A binder for this site on a DUF5069 domain-containing protein has to handle two kinds of chemistry at once. Leucine, valine and aromatic side chains offer greasy surface to cover, but they lie among lysines, arginines and glutamates that need polar partners if water is pushed aside.

The target sequence is: MDLTKNIPRSPNERLLGIPMLPRTIDKARAALAGSLGEYVYGDKSSFDTALLSFLGISAAEFSEGVRTSPDDESMSRWVQAHARDVTPSAVDEFVNNFLNDGDNDEERARFAERRAKLPESVRPKVTRWTDLLDVAEGRIN

The starting design, a 74-residue helical minibinder, is: MSEEEEERLTPEELARRIEEEMAAMGLDDPELRRLFERSYVLASVEELRELYRLVRAEDEEAIVAALREYSEYF

The two are predicted to dock like this:
């Protein structure tokens, strides 16, 4: 993956039912290839940190998994073997707390402020933080 | 422009002025432009006002540093 010439997958795409996982795999592959461009991976990324903490995997472990896993199928098996047990309800809780801000009114207000800056035609398409990344990267217009 | 006048600018007006001033300073390479465009989406209005103040002060190092702080989201 060459992120000097491409955009990683959307943080809303899922693997194993887990959002952001395809994107973090893309960034890990670009990091291993020395071609992150303007992207950051692992401990430098707020969203990667949240995902990896949820999985119970360090950035170094995840990089090694990606290095030995040439496709999504092999990487999915690796994640299942090395991550903490992840249930659908745990994924829903993660999404609610980290992407939709849960009960945190302050974080909801911060999201709402960013959404309000967007054109009126775009705002209805943006309901969570990962949608803001899709706007920034041209997938939502 | 006073701080009170800056607070009346819409985010769109702030962004346009920031881009114009950065270009006038020669801070207009494609990588910086993309970084600003992405930063605009993730920034609060107050963060945009602060960036505008840095641009008006022509503090090139601080402008670049402020824009690069948004890389953590990507």
């Amino acid at each position: 993956m060459d992120l000097t010439k491409n955009i990683p997958r959307s943080p809303n795409e899922r693997l194993l039912g887990i959002p952001m996982l395809p994107r973090t795999i893309d960034k890990a592959r670009a990091a291993l290839a020395g071609s992150l461009g303007e992207y950051v991976y692992g401990d430098k990324s707020s969203f990667d940190t949240a995902l990896l903490s949820f999985l119970g995997i360090s950035a170094a472990e995840f990089s090694e998994g990606v290095r030995t896993s040439p496709d999504d199928e092999s990487m999915s098996r690796w994640v299942q073997a090395h991550a903490r047990d992840v249930t659908p309800s745990a994924v829903d809780e993660f999404v609610n707390n980290f992407l939709n801000d849960g009960d945190n009114d302050e974080e909801r207000a911060r999201f709402a402020e960013r959404r309000a800056k967007l054109p009126e035609s775009v705002r209805p398409k943006v309901t969570r933080w990962t949608d803001l990344l899709d706007v920034a990267e041209g997938r939502i217009n | 422009m006073s701080e009170e006048e800056e607070e009346r600018l819409t985010p769109e007006e702030l962004a346009r002025r920031i881009e114009e001033e950065m270009a006038a300073m020669g801070l207009d390479d494609p990588e910086l432009r993309r970084l600003f465009e992405r930063s605009y989406v993730l920034a609060s209005v107050e963060e945009l006002r602060e960036l505008y103040r840095l641009v008006r002060a022509e503090d090139e190092e601080a402008i670049v540093a402020a824009l690069r702080e948004y890389s953590e989201y990507f």

All structures here are modeled, and every verdict on binding is a prediction drawn from the modeled interface, not a measurement. Each trial makes substitutions in the binder and is compared with the current lead, initially the starting design.

Trial 1 changes Arg34 to Lys and Leu42 to Tyr. Arg34 forms a salt bridge with target Glu38, while the backbone of Leu42 hydrogen-bonds to target Arg114. Predicted affinity falls sharply. Lys34 loses the bridge, although Tyr42 reaches target Trp129, Leu132 and Leu133. Neighboring binder Val41 slips off target Val135, so the larger ring may crowd this patch, but the lost bridge could also be responsible.

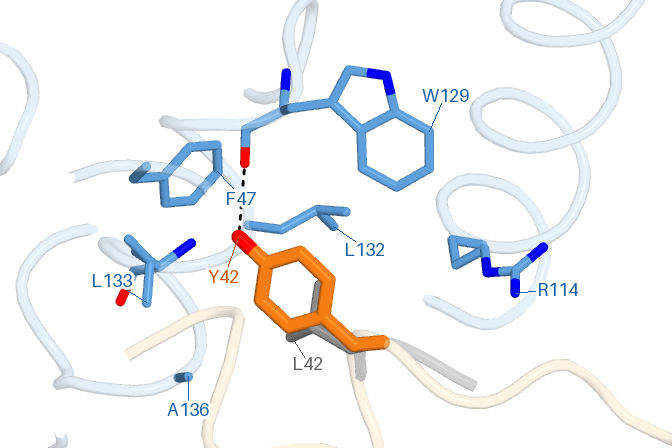
Leu42 to Tyr near target Trp129, Leu132 and Leu133, with the old side chain gray, the new one orange and target residues blue. These views use one predicted model apiece and draw its polar contacts as dashes; a bond that most other predictions lack is treated as absent in the text.

Trial 2 makes Tyr40 to Phe and Tyr73 to Ala. Tyr40 lies against target Lys117 and binds it through the backbone; Tyr73 grazes target Phe47 and Leu133. The variant is expected to be a weaker binder. Phe40 keeps only the backbone bond, Ala73 bonds to target Ser45 and Ser46, and binder Phe74 shifts away from target Tyr39 and Ala136. Removing the ring at 73 may unsettle the binder's tail.

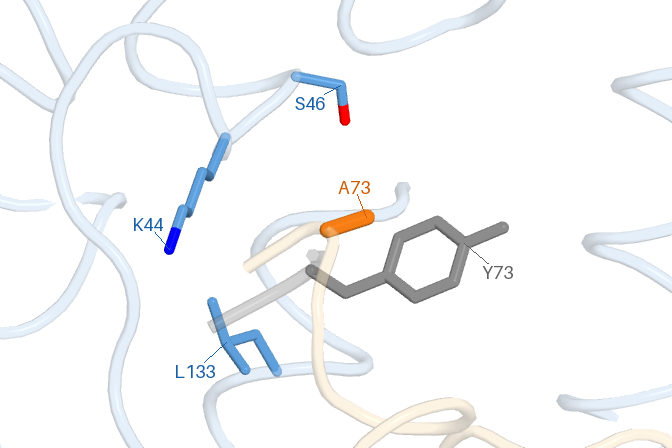
Tyr73 to Ala beside target Lys44, Ser46 and Leu133.

Trial 3 brings Glu31 to Arg and Glu37 to Ala. Glu31 sits against the like-charged target Glu38, and Glu37 has no lasting partner. The pair is predicted to boost binding and becomes the current lead. Arg31 now forms a salt bridge with target Glu38, and Ala37 brushes target Ala136. Turning repulsion into attraction is a plausible explanation, but so is simply removing negative charge near an acidic target residue or the Ala136 patch.

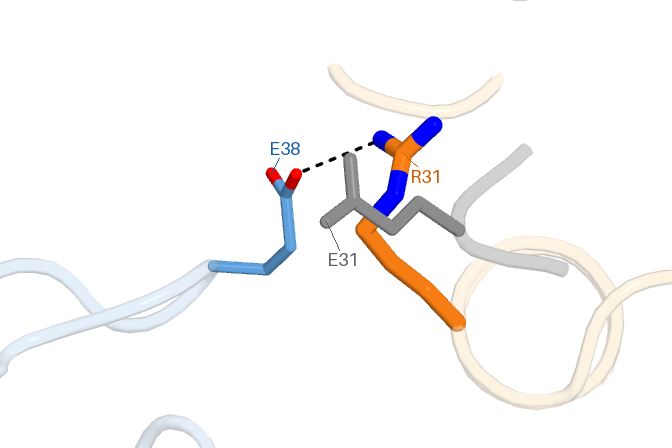
Glu31 to Arg next to target Glu38.

Trial 4 combines Leu35 to Trp, Val41 to Ala, Ala43 to Pro and Leu48 to Val. On the target, Leu35 touches Glu38, Val41 nestles among Leu132, Val135 and Ala136, and the Ala43 backbone bonds to Lys117; Leu48 makes no regular contact. The predicted loss is large, and the model finds no reliable binding arrangement. Shrinking Val41 probably sacrifices hydrophobic burial, and proline restricts the loop, though no single cause is isolated.

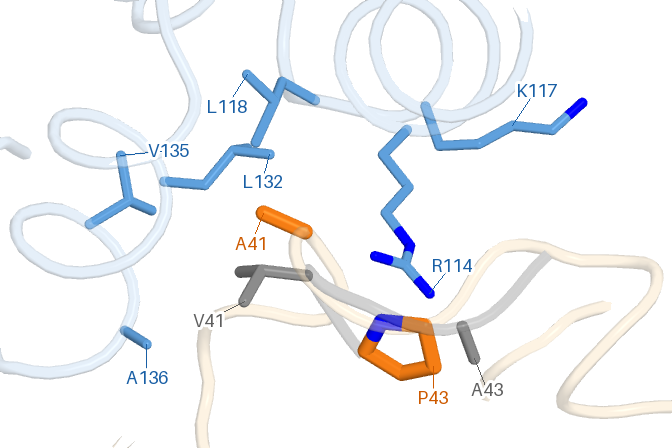
Val41 to Ala and Ala43 to Pro near target Lys117, Leu132, Val135 and Ala136.

Trial 5 tests Leu42 to Met and Glu72 to Gln. In the current lead, Leu42 rests on target Trp129 and Leu132, and Glu72 hydrogen-bonds to target Ser46. The substitutions are predicted to be tolerated, leaving the lead in place. Met42 touches target Trp129 and Leu133, and Gln72 keeps the backbone pairing with Ser46, an interaction that needs no side-chain charge.

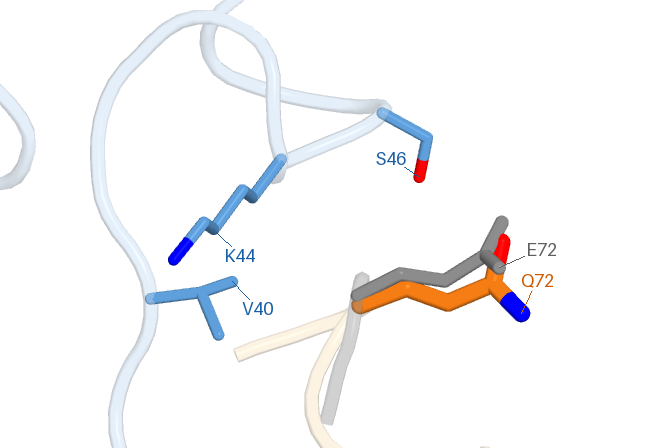
Glu72 to Gln near target Val40, Lys44 and Ser46.

Trial 6 joins Leu42 to Met with Glu60 to Pro, Ala66 to Phe and Leu67 to Met. Only Leu42 engages the target, at Arg114, Trp129 and Leu132. Predicted affinity rises, and all four substitutions enter the current lead. Met42 keeps the same partners and the others stay off the interface, so contacts do not explain the gain. Since Met42 brought no predicted gain in trial 5, the other substitutions may help by stabilizing the binder's last helix.

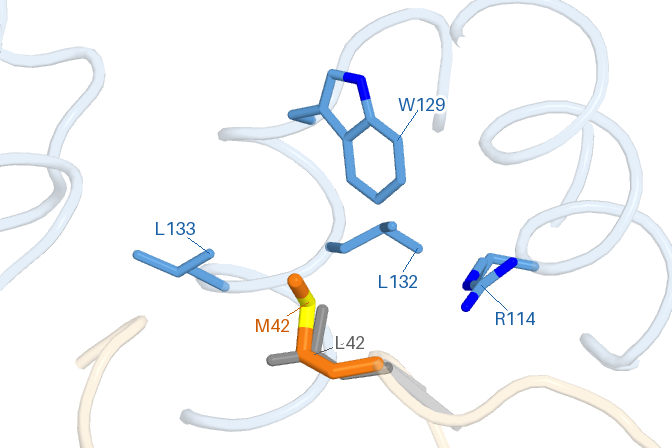
Leu42 to Met among target Arg114, Trp129, Leu132 and Leu133.

Trial 7 introduces Ala43 to Val, Leu48 to Ala, Tyr73 to His and Phe74 to Tyr. Ala43 bonds to target Lys117, which Leu48 skims. Tyr73 leans on target Phe47, and the Phe74 ring meets target Tyr39, Leu133 and Ala136. This is expected to be a much weaker binder. Val43 keeps its bond and Ala48 loses touch, while His73 trades Phe47 for bonds to target Ser46 and Tyr74 leaves Tyr39 and Ala136. More polar rings may fit this hydrophobic area poorly.

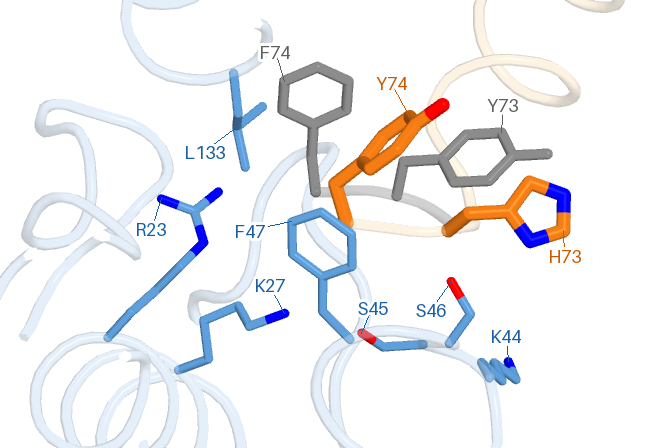
Phe74 to Tyr and Tyr73 to His near target Arg23, Lys27, Ser46, Phe47 and Leu133.

Trial 8 makes Arg31 to Glu, Ala37 to Gln, Val55 to Ala and Ser71 to Ala. Arg31 pairs with target Glu38, Ser71 bonds to that residue's backbone, Ala37 touches target Ala136, and Val55 is off the interface. Predicted affinity holds about level, and nothing is adopted. Gln37 still meets Ala136, but both the salt bridge and the serine's bond are gone. Neither seems essential, which suggests that removing Glu37 may have mattered in trial 3.

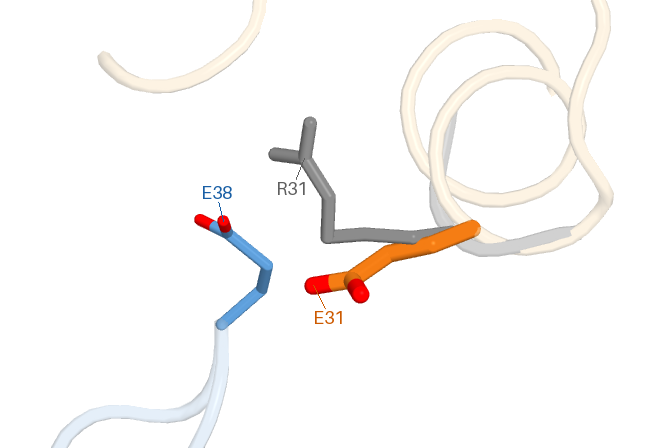
Arg31 to Glu next to target Glu38.

Trial 9 pairs Ser71 to Gln with Glu72 to Gln. These residues hydrogen-bond to the target's Glu38 backbone and Ser46, respectively. The combination is predicted to diminish binding. Gln72 retains the backbone pairing, but Gln71 loses its bond and binder Arg38 lets go of target Glu38. Because Gln72 and Ala71 each appeared in neutral trials, extra bulk at 71 is the likelier culprit.

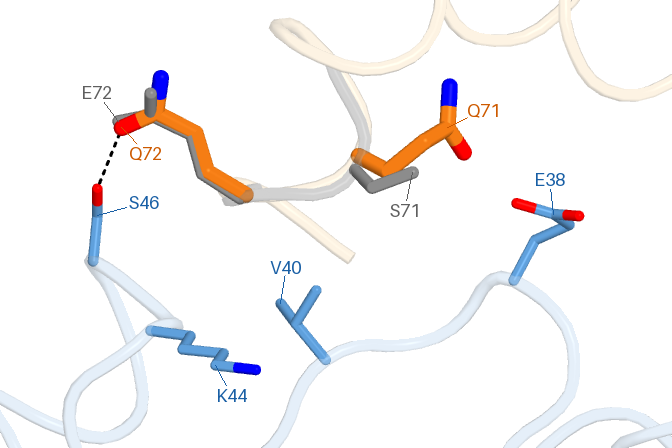
Glu72 to Gln and Ser71 to Gln near target Glu38, Val40 and Ser46.

Trial 10 changes Arg34 to Tyr, Leu35 to Pro, Ala37 to Glu and Val41 to Thr. On the target, Arg34 now just grazes Ile7, Leu35 meets Glu38, Ala37 meets Ala136, and Val41 fills the patch around Leu132 and Val135. Predicted affinity drops steeply, with no dependable model of the complex. Proline probably disrupts the helix, and threonine would put a hydroxyl into greasy surroundings.

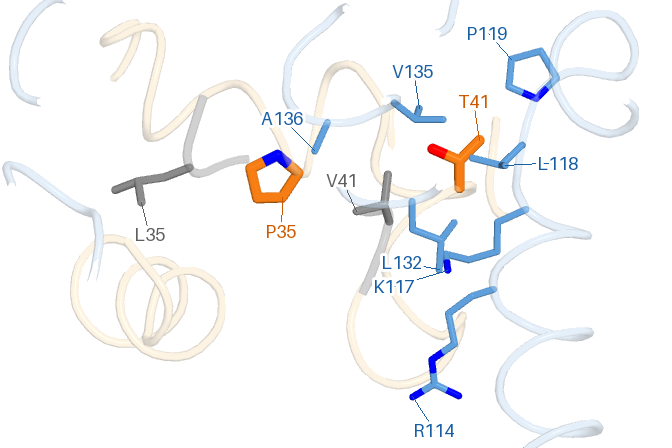
Val41 to Thr and Leu35 to Pro, overlaid on the earlier design's pose, with target Leu132, Val135 and Ala136.

Trial 11 applies Pro11 to Asp, Arg38 to Gly, Ser71 to Ala and Phe74 to Met. Pro11 touches target Lys117, Arg38 covers target Glu38 and Tyr39, and Ser71 bonds to the Glu38 backbone. Phe74 spans target Tyr39, Leu133 and Ala136. The result is a predicted loss. Asp11 stays against Lys117, but Gly38 and Ala71 keep only faint contacts, and the Met74 side chain reaches only Tyr39. Reduced coverage at 38 and 74 probably contributes, as may glycine's poor fit in a helix.

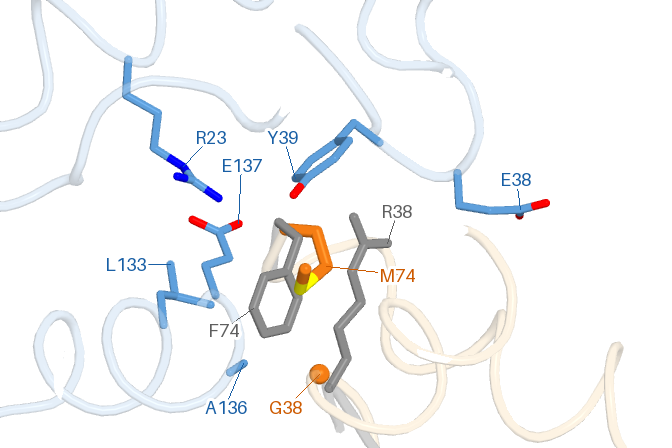
Phe74 to Met and Arg38 to Gly near target Glu38, Tyr39, Leu133 and Ala136.

Trial 12 tries Ala37 to Thr and Leu48 to Asp. Ala37 rests on target Ala136, and Leu48 lightly touches target Lys117. The expected affinity is essentially unchanged, so the lead stays. Thr37 keeps the contact and Asp48 gains a salt bridge to Lys117. An exposed ion pair may only repay the cost of displacing water.

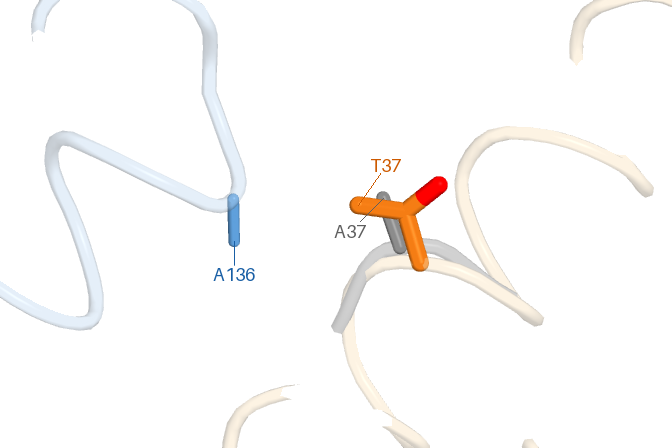
Ala37 to Thr beside target Ala136.

Trial 13 makes Tyr40 to His and Ala43 to Ser. Both residues hold target Lys117 through their backbones, and Tyr40 also lies along it and bonds to its main chain. The pair is predicted to be tolerated but is not adopted. The bonds from the binder's backbone survive while the tyrosine's extra contacts vanish, suggesting that backbone geometry matters most here. That also points toward Ala73 as the problem in trial 2.

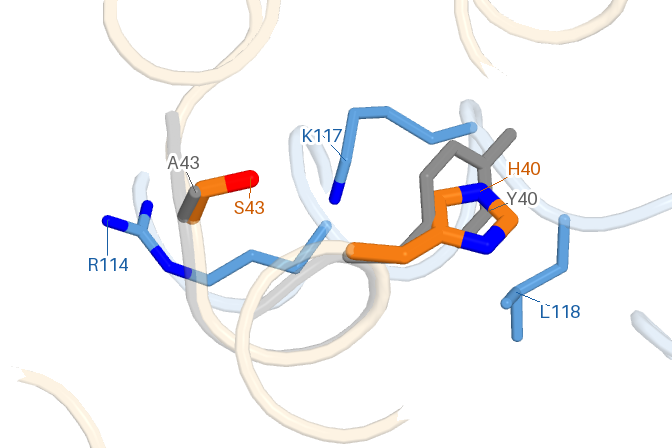
Tyr40 to His and Ala43 to Ser near target Arg114, Lys117 and Leu118.

Trial 14 introduces Arg34 to Phe, Ser44 to Tyr, Val45 to Tyr and Glu47 to Trp. Val45 contacts target Glu113 and Lys117 and bonds to Glu113 through its backbone. The others skim the target, Arg34 at Ile7, Ser44 at Glu113 and Arg114, and Glu47 at Arg114. The set is predicted to be severely damaging, and no trustworthy complex emerges. Clustered large rings probably suit this charged stretch badly.

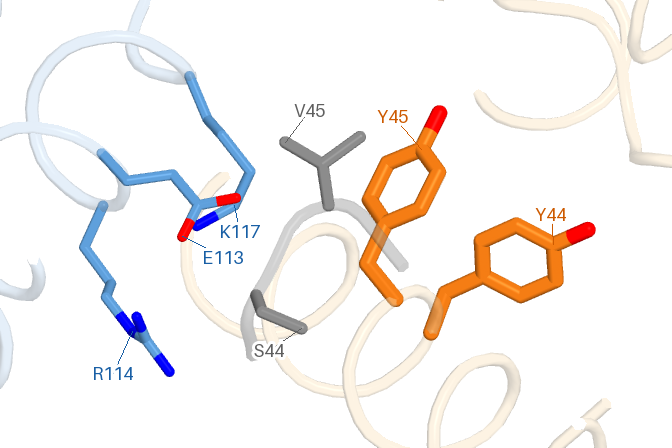
Val45 to Tyr and Ser44 to Tyr, overlaid on the earlier design's pose, with target Glu113, Arg114 and Lys117.

Trial 15 combines Arg34 to Asn, Ala37 to Glu, Ala43 to Ile and Phe74 to Leu. Their target partners are Ile7 (faintly), Ala136, Lys117 and the Tyr39, Leu133 and Ala136 patch, respectively. A far weaker binder is expected. Asn34 and Glu37 lose contact, Ile43 keeps its backbone bond, and Leu74 no longer reaches Leu133 or Ala136. Binder Arg31 also loses its bridge to target Glu38. Reduced burial at 74 and the returning charge at 37 are both plausible causes.

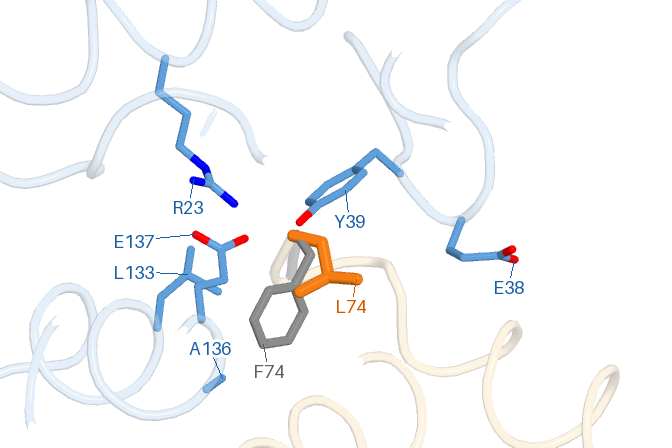
Phe74 to Leu near target Tyr39, Leu133 and Ala136.

Trial 16 changes Glu7 to Arg and Leu32 to His, neither of which regularly touches the target. Predicted binding stays much the same, as does the lead. Both new residues remain off the interface, which probably explains their small effect, although binder Arg34 picks up bonds to the target backbone at Leu3 and Asn6.

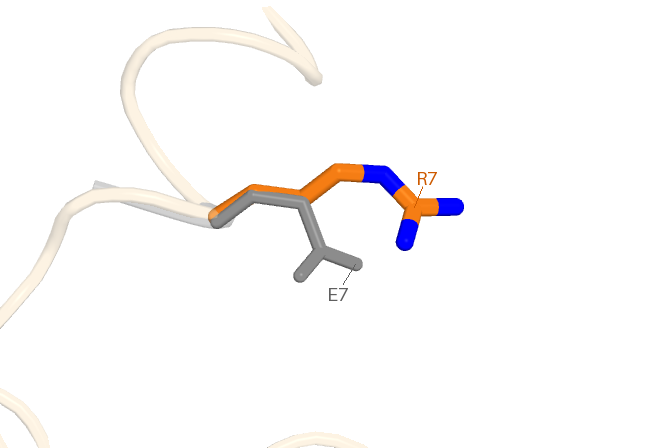
Glu7 to Arg, with no target residue close enough to be drawn.

Trial 17 makes Glu47 to Phe and Tyr73 to Phe. Binder Glu47 grazes target Arg114, and Tyr73 rests on target Phe47. Predicted affinity falls a long way. The new ring at 47 finds no partner, the ring at 73 keeps its contact, and binder Leu35 and Arg38 lose some packing. These modest shifts do not readily explain the size of the effect; the missing hydroxyl or the lost charge near Arg114 may matter.

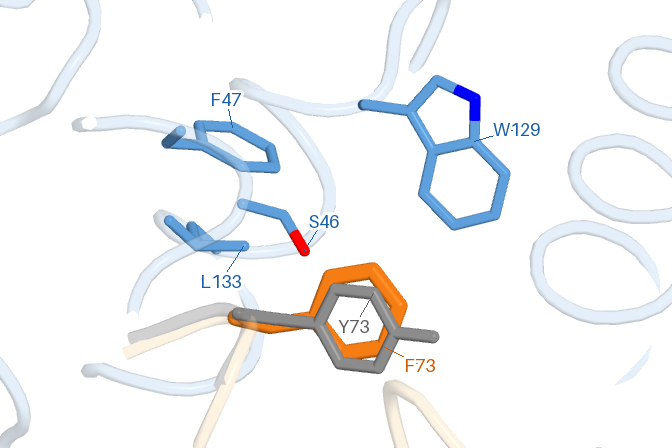
Tyr73 to Phe near target Ser46, Phe47, Trp129 and Leu133.

Trial 18 tests Ala37 to Arg and Glu58 to Gly. Ala37 touches target Ala136, while Glu58 sits in a loop off the interface. The pair is predicted to be neutral and is not carried forward. Arg37 adds hydrogen bonds to the target backbone at Val135 and Ala136, but binder Val41 loses contact with Val135, so the changes may offset each other.

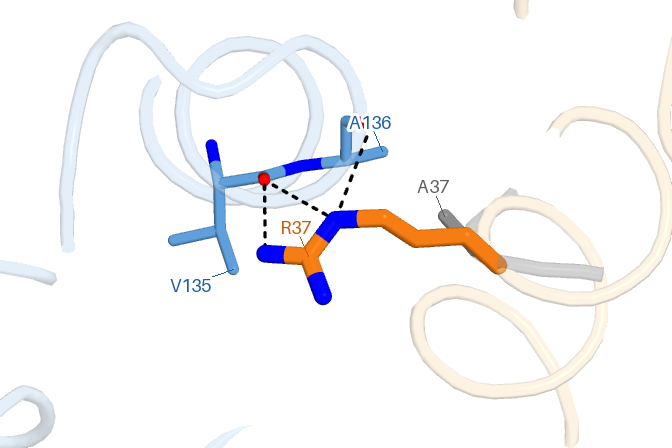
Ala37 to Arg beside target Val135 and Ala136.

Trial 19 brings Pro11 to Glu and Val45 to Asn. Both residues touch target Lys117, and Val45 also meets target Glu113 and bonds to it through the backbone. Predicted affinity is about the same, and the lead is retained. Glu11 stays against Lys117, while Asn45 leaves it but adds a bond to Glu113. A modest polar side chain seems acceptable at 45 while the backbone bond holds.

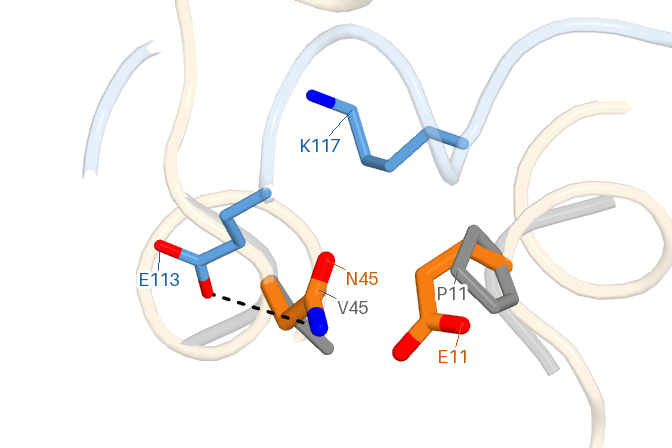
Val45 to Asn and Pro11 to Glu near target Glu113 and Lys117.

The best design overall is the lead from trial 6, carrying Glu31 to Arg, Glu37 to Ala, Leu42 to Met, Glu60 to Pro, Ala66 to Phe and Leu67 to Met. Its interface is modeled with confidence, and it is expected to be a much stronger binder than the starting design.

Its sequence is: MSEEEEERLTPEELARRIEEEMAAMGLDDPRLRRLFARSYVMASVEELRELYRLVRAEDPEAIVAFMREYSEYF

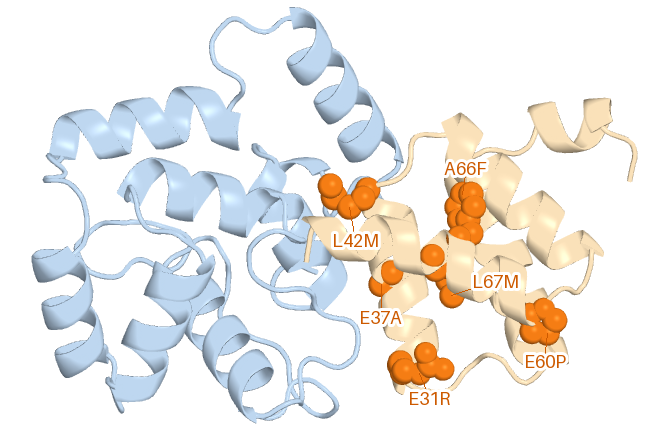
The whole final complex, with the target pale blue, the binder pale orange and side chains that differ from the start as orange spheres.

The predictions favor a binder that covers the target's hydrophobic patch with Val41, Leu or Met at 42, and Phe74, with Tyr73 against target Phe47. Backbone hydrogen bonds supply much of the polar grip: positions 40, 42, 43 and 45 hold target Glu113, Arg114 and Lys117, position 72 pairs with Ser46, and position 74 holds Arg23 and Lys27. Small side chains suit 43 and 71. Near target Glu38, the favored design has arginines at 31, 34, 38 and 68, although Arg31 appears dispensable. Position 37 accepts Ala, Gln, Thr or Arg, and added polar contacts there or at 48 bring no predicted gain.

The predictions disfavor glutamate at 37, proline or glycine within the contacting helix, bulk at 43 or 71, and large rings at 42, 44, 45 and 47. Every replacement of Arg34, Val41, Tyr73 or Phe74 also comes with a predicted loss. Because substitutions were tried in groups, these are patterns to respect rather than effects established for single residues.